# Designing a minibinder for a fimbrial-type adhesion protein

The target is a fimbrial-type adhesion domain-containing protein from Enterobacteriaceae.

Target sequence: MRSNILCGIGMLLAASAVQAHDGRVYVSGTITDNTCSLSPGSENINVSMGAVSQRQFYRVGDGSAWQSFAIDLQNCGSTASGVTVSFSGAADSRNMDLLALTAGESDASGIGIALYDLNKTLIPLGQKSDVTTLSPGQASAHLQFYARYLADGGVVATGDANASATFILAYE

Starting binder sequence: SNKLDYAELANEDGSLQVMIFYYDDEDSYDAFLYDPNGFVEIKATEEQAEEILEFFINLGFKVLELRRR

Folding the sequences together gives this model.
């Protein structure tokens, strides 16, 4: 099979300059009991959101590429059967499910940060995730999440776009 | 006909991602190809956007979302 148009376009556009601005989402955690400990790398998580184009946010709900992050738990006791996570922070003014960009550190508007579970199901800000099961004797857990920007219906202006969230673990 | 409206694809580990957007005010498409370092933007016609979609499907990319208009 031959696609001269696709190959030619891809090669030509691959030489184009890419915007170097990086948005960051800073996530820190609070454990409400001592069933597990946070791994040291999960106490403060820096999610690089990468460069994006204003053109990706044409319609409300349009999103950037997915960026993965995880909360790793260790030293889990045998007393809990599951864990949930909730993320808290300033809510986006147009969509309260989204994390707002940090005021005074961001040039961007018209977008917020969406946070998702491992199945790419939205975890609304301030709401609990689905339960992650902890098997009896399981000493560690890897809680997989995703982040991306989403258009909130406001006027979109891109640039440095940073946000901060706190996570709260609750054991079942 | 069922014309492409939006597509989102990723390879198995998510390190490469493809997004295809339709812009009705321009009657045209952009494709965004992501790797960990950034993205490449490809401006495309309807035919070219369908070719890009099919190319990545044939490479084995997982289709995360597909909408037609």
């Amino acid at each position: 099979m031959r696609s001269n148009i696709l190959c030619g376009i891809g090669m030509l556009l691959a030489a184009s300059a890419v915007q170097a601005h990086d948005g960051r989402v800073y996530v820190s955690g609070t454990i409400t009991d001592n069933t597990c400990s946070l791994s040291p790398g999960s106490e403060n998580i820096n999610v690089s959101m990468g460069a994006v184009s204003q053109r990706q946010f044409y319609r409300v709900g349009d999103g950037s590429a997915w960026q993965s992050f995880a909360i790793d738990l260790q030293n889990c006791g045998s007393t809990a059967s599951g864990v949930t996570v909730s993320f808290s922070g300033a809510a986006d003014s147009r969509n309260m499910d989204l994390l707002a960009l940090t005021a005074g550190e961001s040039d961007a508007s018209g977008i917020g940060i969406a946070l998702y579970d491992l199945n790419k199901t939205l975890i609304p800000l301030g709401q609990k995730s689905d339960v992650t099961t902890l098997s009896p004797g399981q000493a560690s857990a890897h809680l997989q999440f995703y982040a991306r920007y989403l258009a909130d219906g406001g006027v979109v202006a891109t640039g440095d776009a940073n946000a901060s969230a706190t996570f709260i673990l609750a054991y079942e | 006909s069922n014309k492409l409206d939006y597509a989102e694809l990723a390879n198995e580990d998510g390190s490469l991602q493809v997004m295809i957007f339709y812009y009705d005010d321009e009657d045209s498409y952009d494709a965004f190809l992501y790797d960990p370092n950034g993205f490449v933007e490809i401006k495309a016609t309807e035919e070219q956007a369908e070719e890009i979609l099919e190319f990545f499907i044939n490479l084995g990319f997982k289709v995360l979302e597909l909408r037609r208009r």

All structures and binding effects described here are computed, not measured.

## Design 1: F32Q

Binder F32, on strand 3, rests against target S53 and Q56. How does glutamine fare beside these polar residues?

Result: F32Q comes out far behind the starting design in the prediction and is dropped. The binder cannot be placed reliably, which suggests that the ring supplies important packing even among polar neighbors.

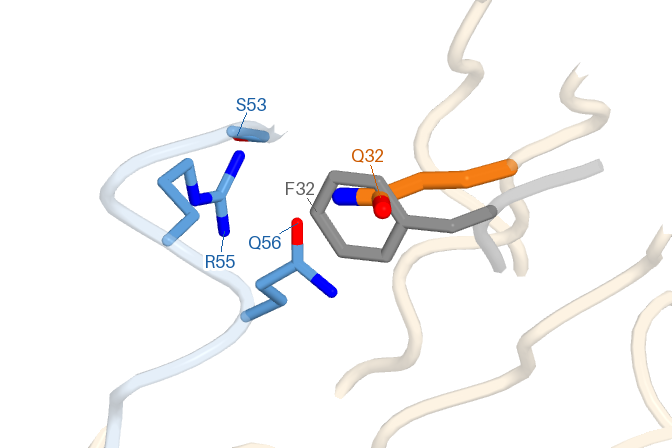
F32Q near target S53, R55 and Q56, with the old side chain gray, the new one orange and target residues blue. Throughout, dashed lines are the polar contacts of just the one model drawn; the discussion ignores those that don't recur across predictions.

## Design 2: F21M

Binder F21, on strand 2, lies against target Q56 and D62. What happens when methionine replaces the ring?

Result: F21M is predicted to stabilize the complex, giving the best design so far. M21 touches the same two residues, so its flexible side chain may simply fit them more comfortably.

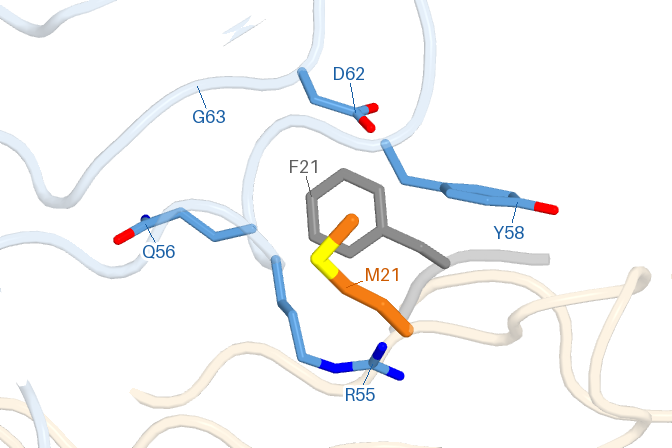
F21M with target R55, Q56, Y58, D62 and G63.

## Design 3: Y23V

Binder Y23, on strand 2, packs against target R55 and Y58 and hydrogen-bonds to the R55 backbone. What does the smaller valine do here?

Result: Y23V is far inferior by the score and is discarded. V23 reaches only Y58, and the binder shifts: its V40 meets target L13, while its D25 loses a hydrogen bond to Y58. Tyrosine's length and hydroxyl probably help fix the binder's orientation.

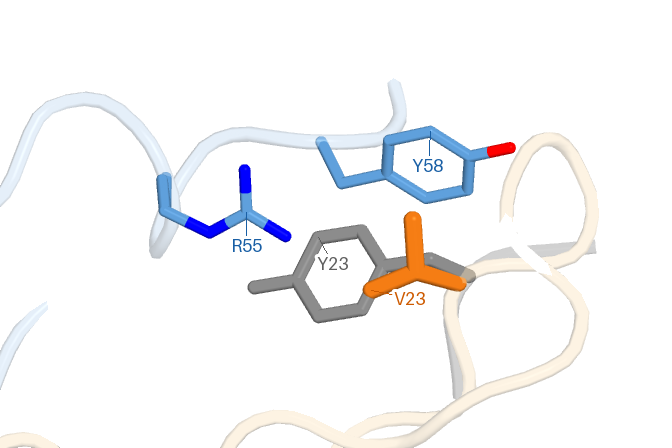
Y23V with target R55 and Y58, the old binder laid onto the new pose.

## Design 4: M19Q

Binder M19, on strand 2, contacts target S64 and A65. How does a polar side chain of similar length compare?

Result: The prediction is essentially unchanged, so M19 stays. Q19 hydrogen-bonds to target Q56 and the G63 backbone, while binder F39 loses contact with target V18. The new bonds may only offset the lost packing.

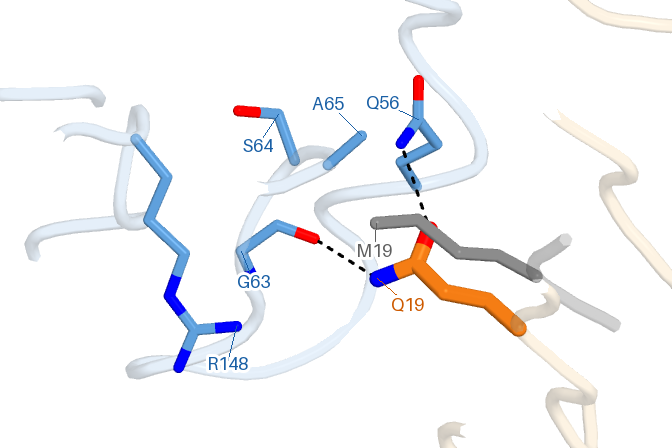
M19Q with target Q56, G63, S64, A65 and R148.

## Design 5: E47D

Binder E47, on the helix, has no steady target contact. Does shortening this acid matter?

Result: E47D is level by the score and is not kept. D47 also lacks a partner, which likely explains the tie, although binder F39 again loses target V18.

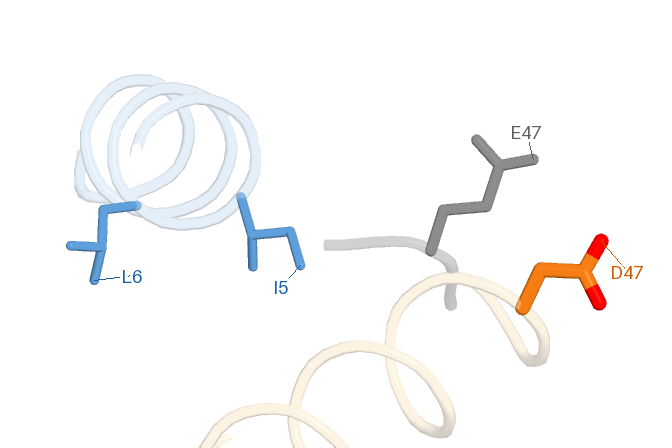
E47D with target I5 and L6.

## Design 6: K43Q

Binder K43, on strand 4, holds its positive charge near that of target R55. What follows from making it neutral?

Result: K43Q is expected neither to help nor to hurt, and K43 remains. Q43 only grazes target L13. The repulsion it removes was perhaps weak to begin with.

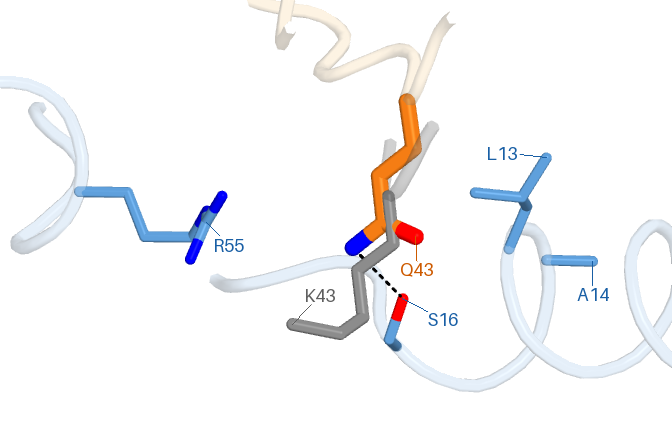
K43Q with target L13, A14, S16 and R55.

## Design 7: Y23D

Binder Y23 lies against target Y58 and the positively charged R55. How does a negatively charged aspartate do in its place?

Result: Y23D is predicted to destabilize the complex severely, so tyrosine stays. No dependable binding arrangement emerges. Like valine, aspartate is probably too short to reproduce the ring's packing and the bond to the R55 backbone.

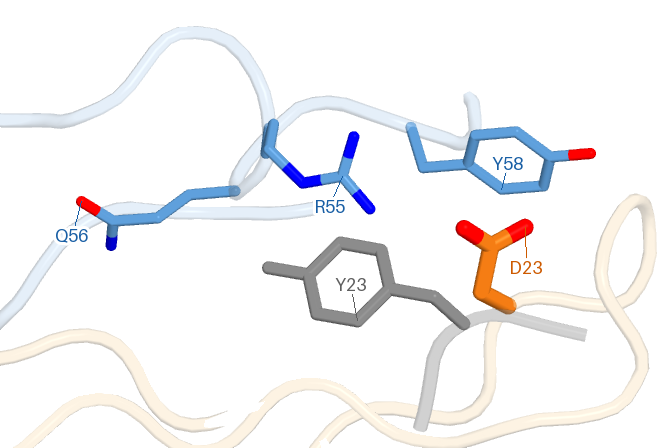
Y23D with target R55, Q56 and Y58.

## Design 8: D25E

Binder D25, in a loop, touches target Y58 and hydrogen-bonds to it through both backbone and side chain. What does one extra carbon change?

Result: D25E ties with the best design so far in the prediction and is set aside. E25 retains only the backbone bond, and binder D24 loses its own backbone bond to Y58. This loop seems able to spare some contacts.

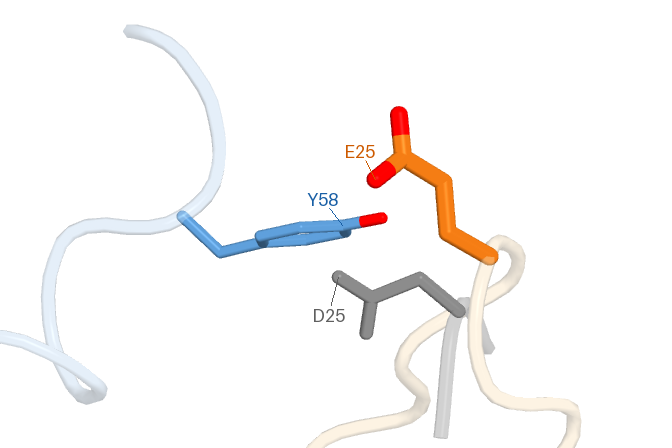
D25E with target Y58.

## Design 9: E41N

Binder E41, on strand 4, forms a salt bridge with target R55, a hydrogen bond to S53 and a backbone pairing with S16. What is the effect of a shorter, neutral asparagine?

Result: The designs are about equal by the score, and E41 is retained. N41 merely brushes target S16 and V18. The contacts do not explain why losing so much costs so little.

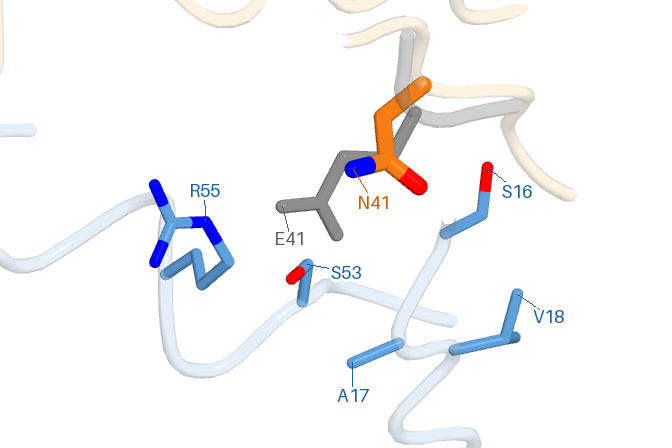
E41N with target S16, A17, V18, S53 and R55.

## Design 10: Q17F

Binder Q17, on strand 2, packs against target A65 and W66 and hydrogen-bonds to the W66 backbone. Does phenylalanine suit this largely nonpolar spot?

Result: Q17F is expected to hurt greatly and is rejected. The binder's position becomes uncertain. A ring cannot make the hydrogen bond and may also be too bulky.

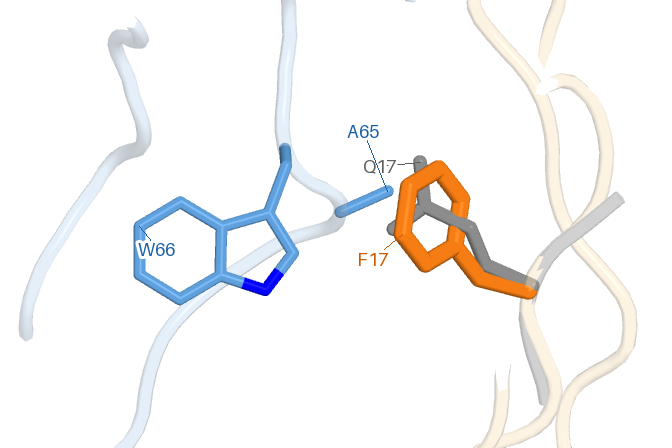
Q17F with target A65 and W66, the variant laid onto the earlier design's pose.

## Design 11: A10E

Binder A10, on strand 1, makes no lasting contact with the target. What happens with a longer, acidic side chain?

Result: A10E comes out ahead in the prediction and joins F21M in the best design so far. E10 forms a salt bridge with target K120, so the gain likely comes from pairing with a charge that alanine left unused.

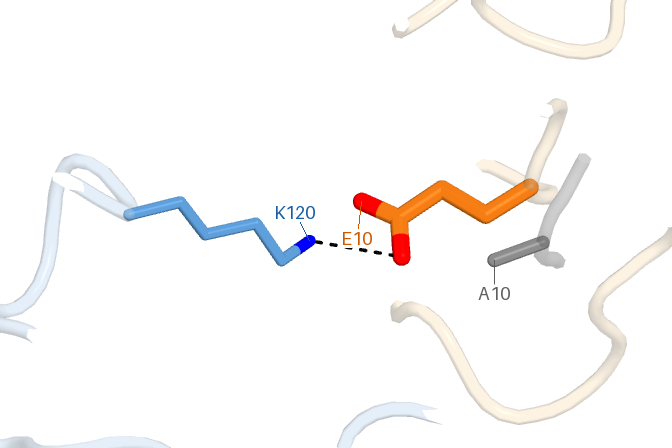
A10E with target K120.

## Design 12: F55L

Binder F55, on the helix, has no consistent partner on the target. Does trading its ring for leucine make a difference?

Result: Predicted stability hardly moves, and F55 stays. L55 finds no steady partner either, suggesting that the interface depends little on this ring.

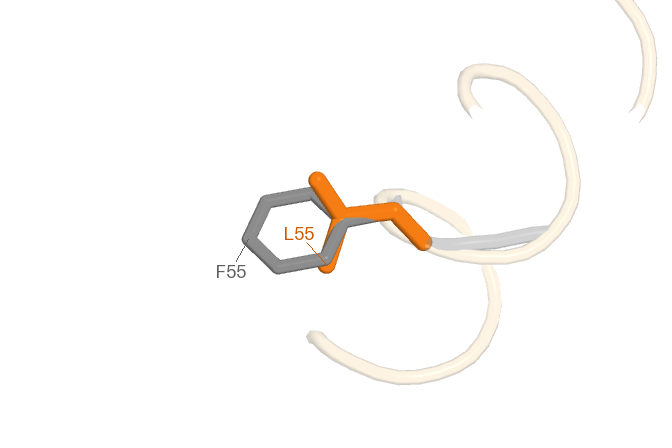
F55L, the old binder laid onto the new pose, with no target residue close enough to draw.

## Design 13: F39L

Binder F39, on strand 4, sits against target V18, A51, V52 and S53. How does leucine fare on this mostly hydrophobic patch?

Result: F39L is superior by the score and is carried forward. L39 keeps the same partners. Meanwhile binder Y34 gives up its packing and hydrogen bond with target Q56, touching G50 and bonding to Q67 instead. The smaller side chain may let this region settle into a closer fit.

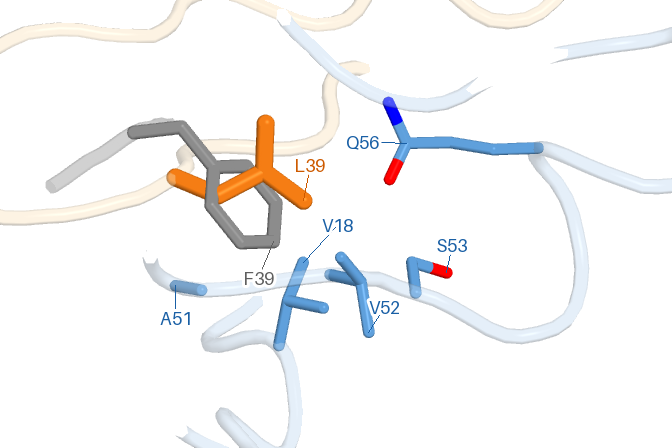
F39L with target V18, A51, V52, S53 and Q56.

## Design 14: Y6F

Binder Y6, on strand 1, makes only glancing contact with target R148. What does removing its hydroxyl do?

Result: Y6F comes out even in the prediction and is not adopted. F6 has no steady target contact, so the original touch probably contributes little.

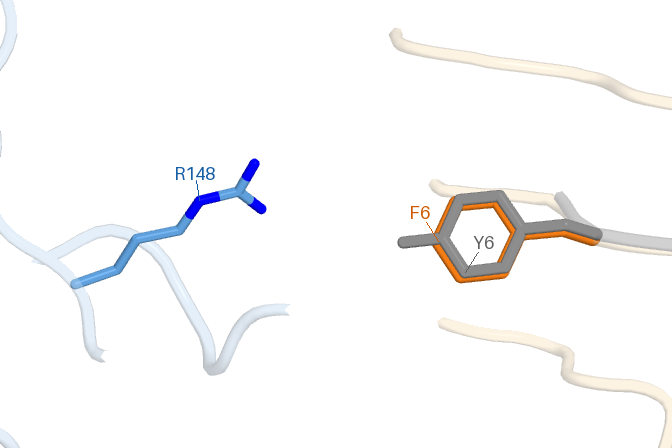
Y6F with target R148.

## Design 15: L59W

Binder L59, on the helix, does not regularly touch the target. What comes of installing a large tryptophan?

Result: No clear change in binding is expected, and L59 remains. W59 does reach target I5, but this contact may be too peripheral to matter.

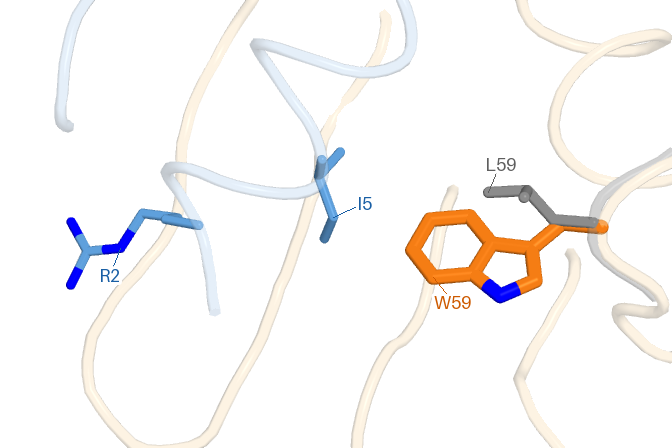
L59W with target R2 and I5.

## Design 16: Y23E

Binder Y23 spans target R55 and Y58 and bonds to the R55 backbone. How does glutamate, with more reach than aspartate, perform here?

Result: Y23E falls far behind in the prediction and is dropped. E23 forms a salt bridge with R55 and touches Y58, but loses the backbone bond and the packing against R55. Binder E41 now lies against R55, and binder Y34 leaves target G50. Charge pairing apparently cannot replace tyrosine's ring and hydroxyl, which all three substitutions remove.

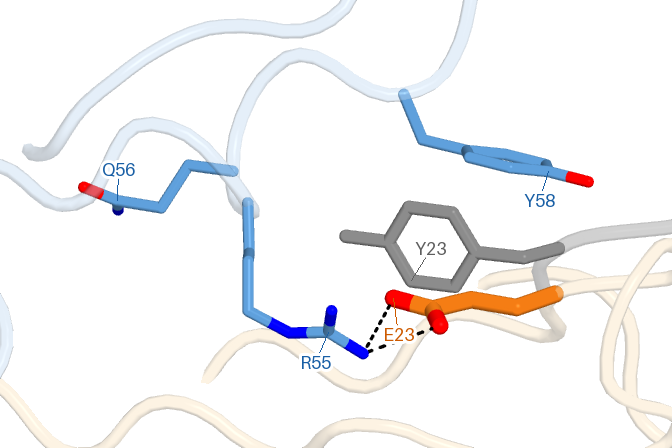
Y23E with target R55, Q56 and Y58.

## Design 17: K43E

Binder K43 still sits near the like charge of target R55. What does reversing its charge do?

Result: K43E is on a par by the score and is left out. E43 forms no steady target contact. As with glutamine, this suggests that charge here matters little, perhaps because binder E26, D30 and E41 already pair with R55.

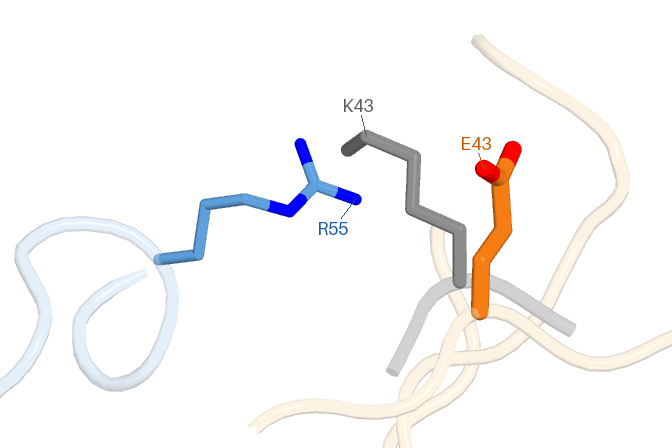
K43E with target R55.

## What this target wants from a binder

The best design overall carries A10E/F21M/F39L. It comes out far ahead of the start in the prediction, with a confidently modelled interface.

Final sequence: SNKLDYAELENEDGSLQVMIMYYDDEDSYDAFLYDPNGLVEIKATEEQAEEILEFFINLGFKVLELRRR

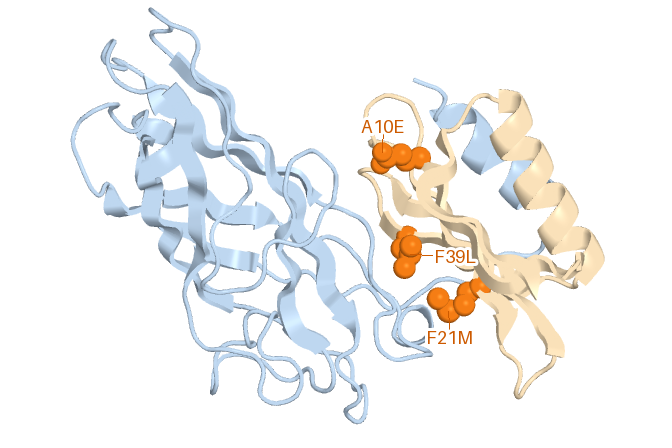
The final complex, target pale blue and binder pale orange, with the A10E/F21M/F39L side chains as orange spheres.

The predictions favor keeping three binder anchors: tyrosine at 23 against target R55 and Y58, phenylalanine at 32 against S53, R55 and Q56, and glutamine at 17 against A65 and W66. Both Y23 and Q17 combine packing with a hydrogen bond to the target backbone.

They also favor nonaromatic hydrophobic side chains at two binder positions, methionine at 21 beside target Q56 and D62 and leucine at 39 on the patch around V52, along with glutamate at 10 to pair with target K120.

The substitutions to avoid are small or acidic residues at binder position 23, a polar amide at 32 and a bulky ring at 17. Those tried on the helix and at 6, 19, 25, 41 and 43 leave predicted binding about the same, so adding a contact or removing a like charge does not by itself promise a gain.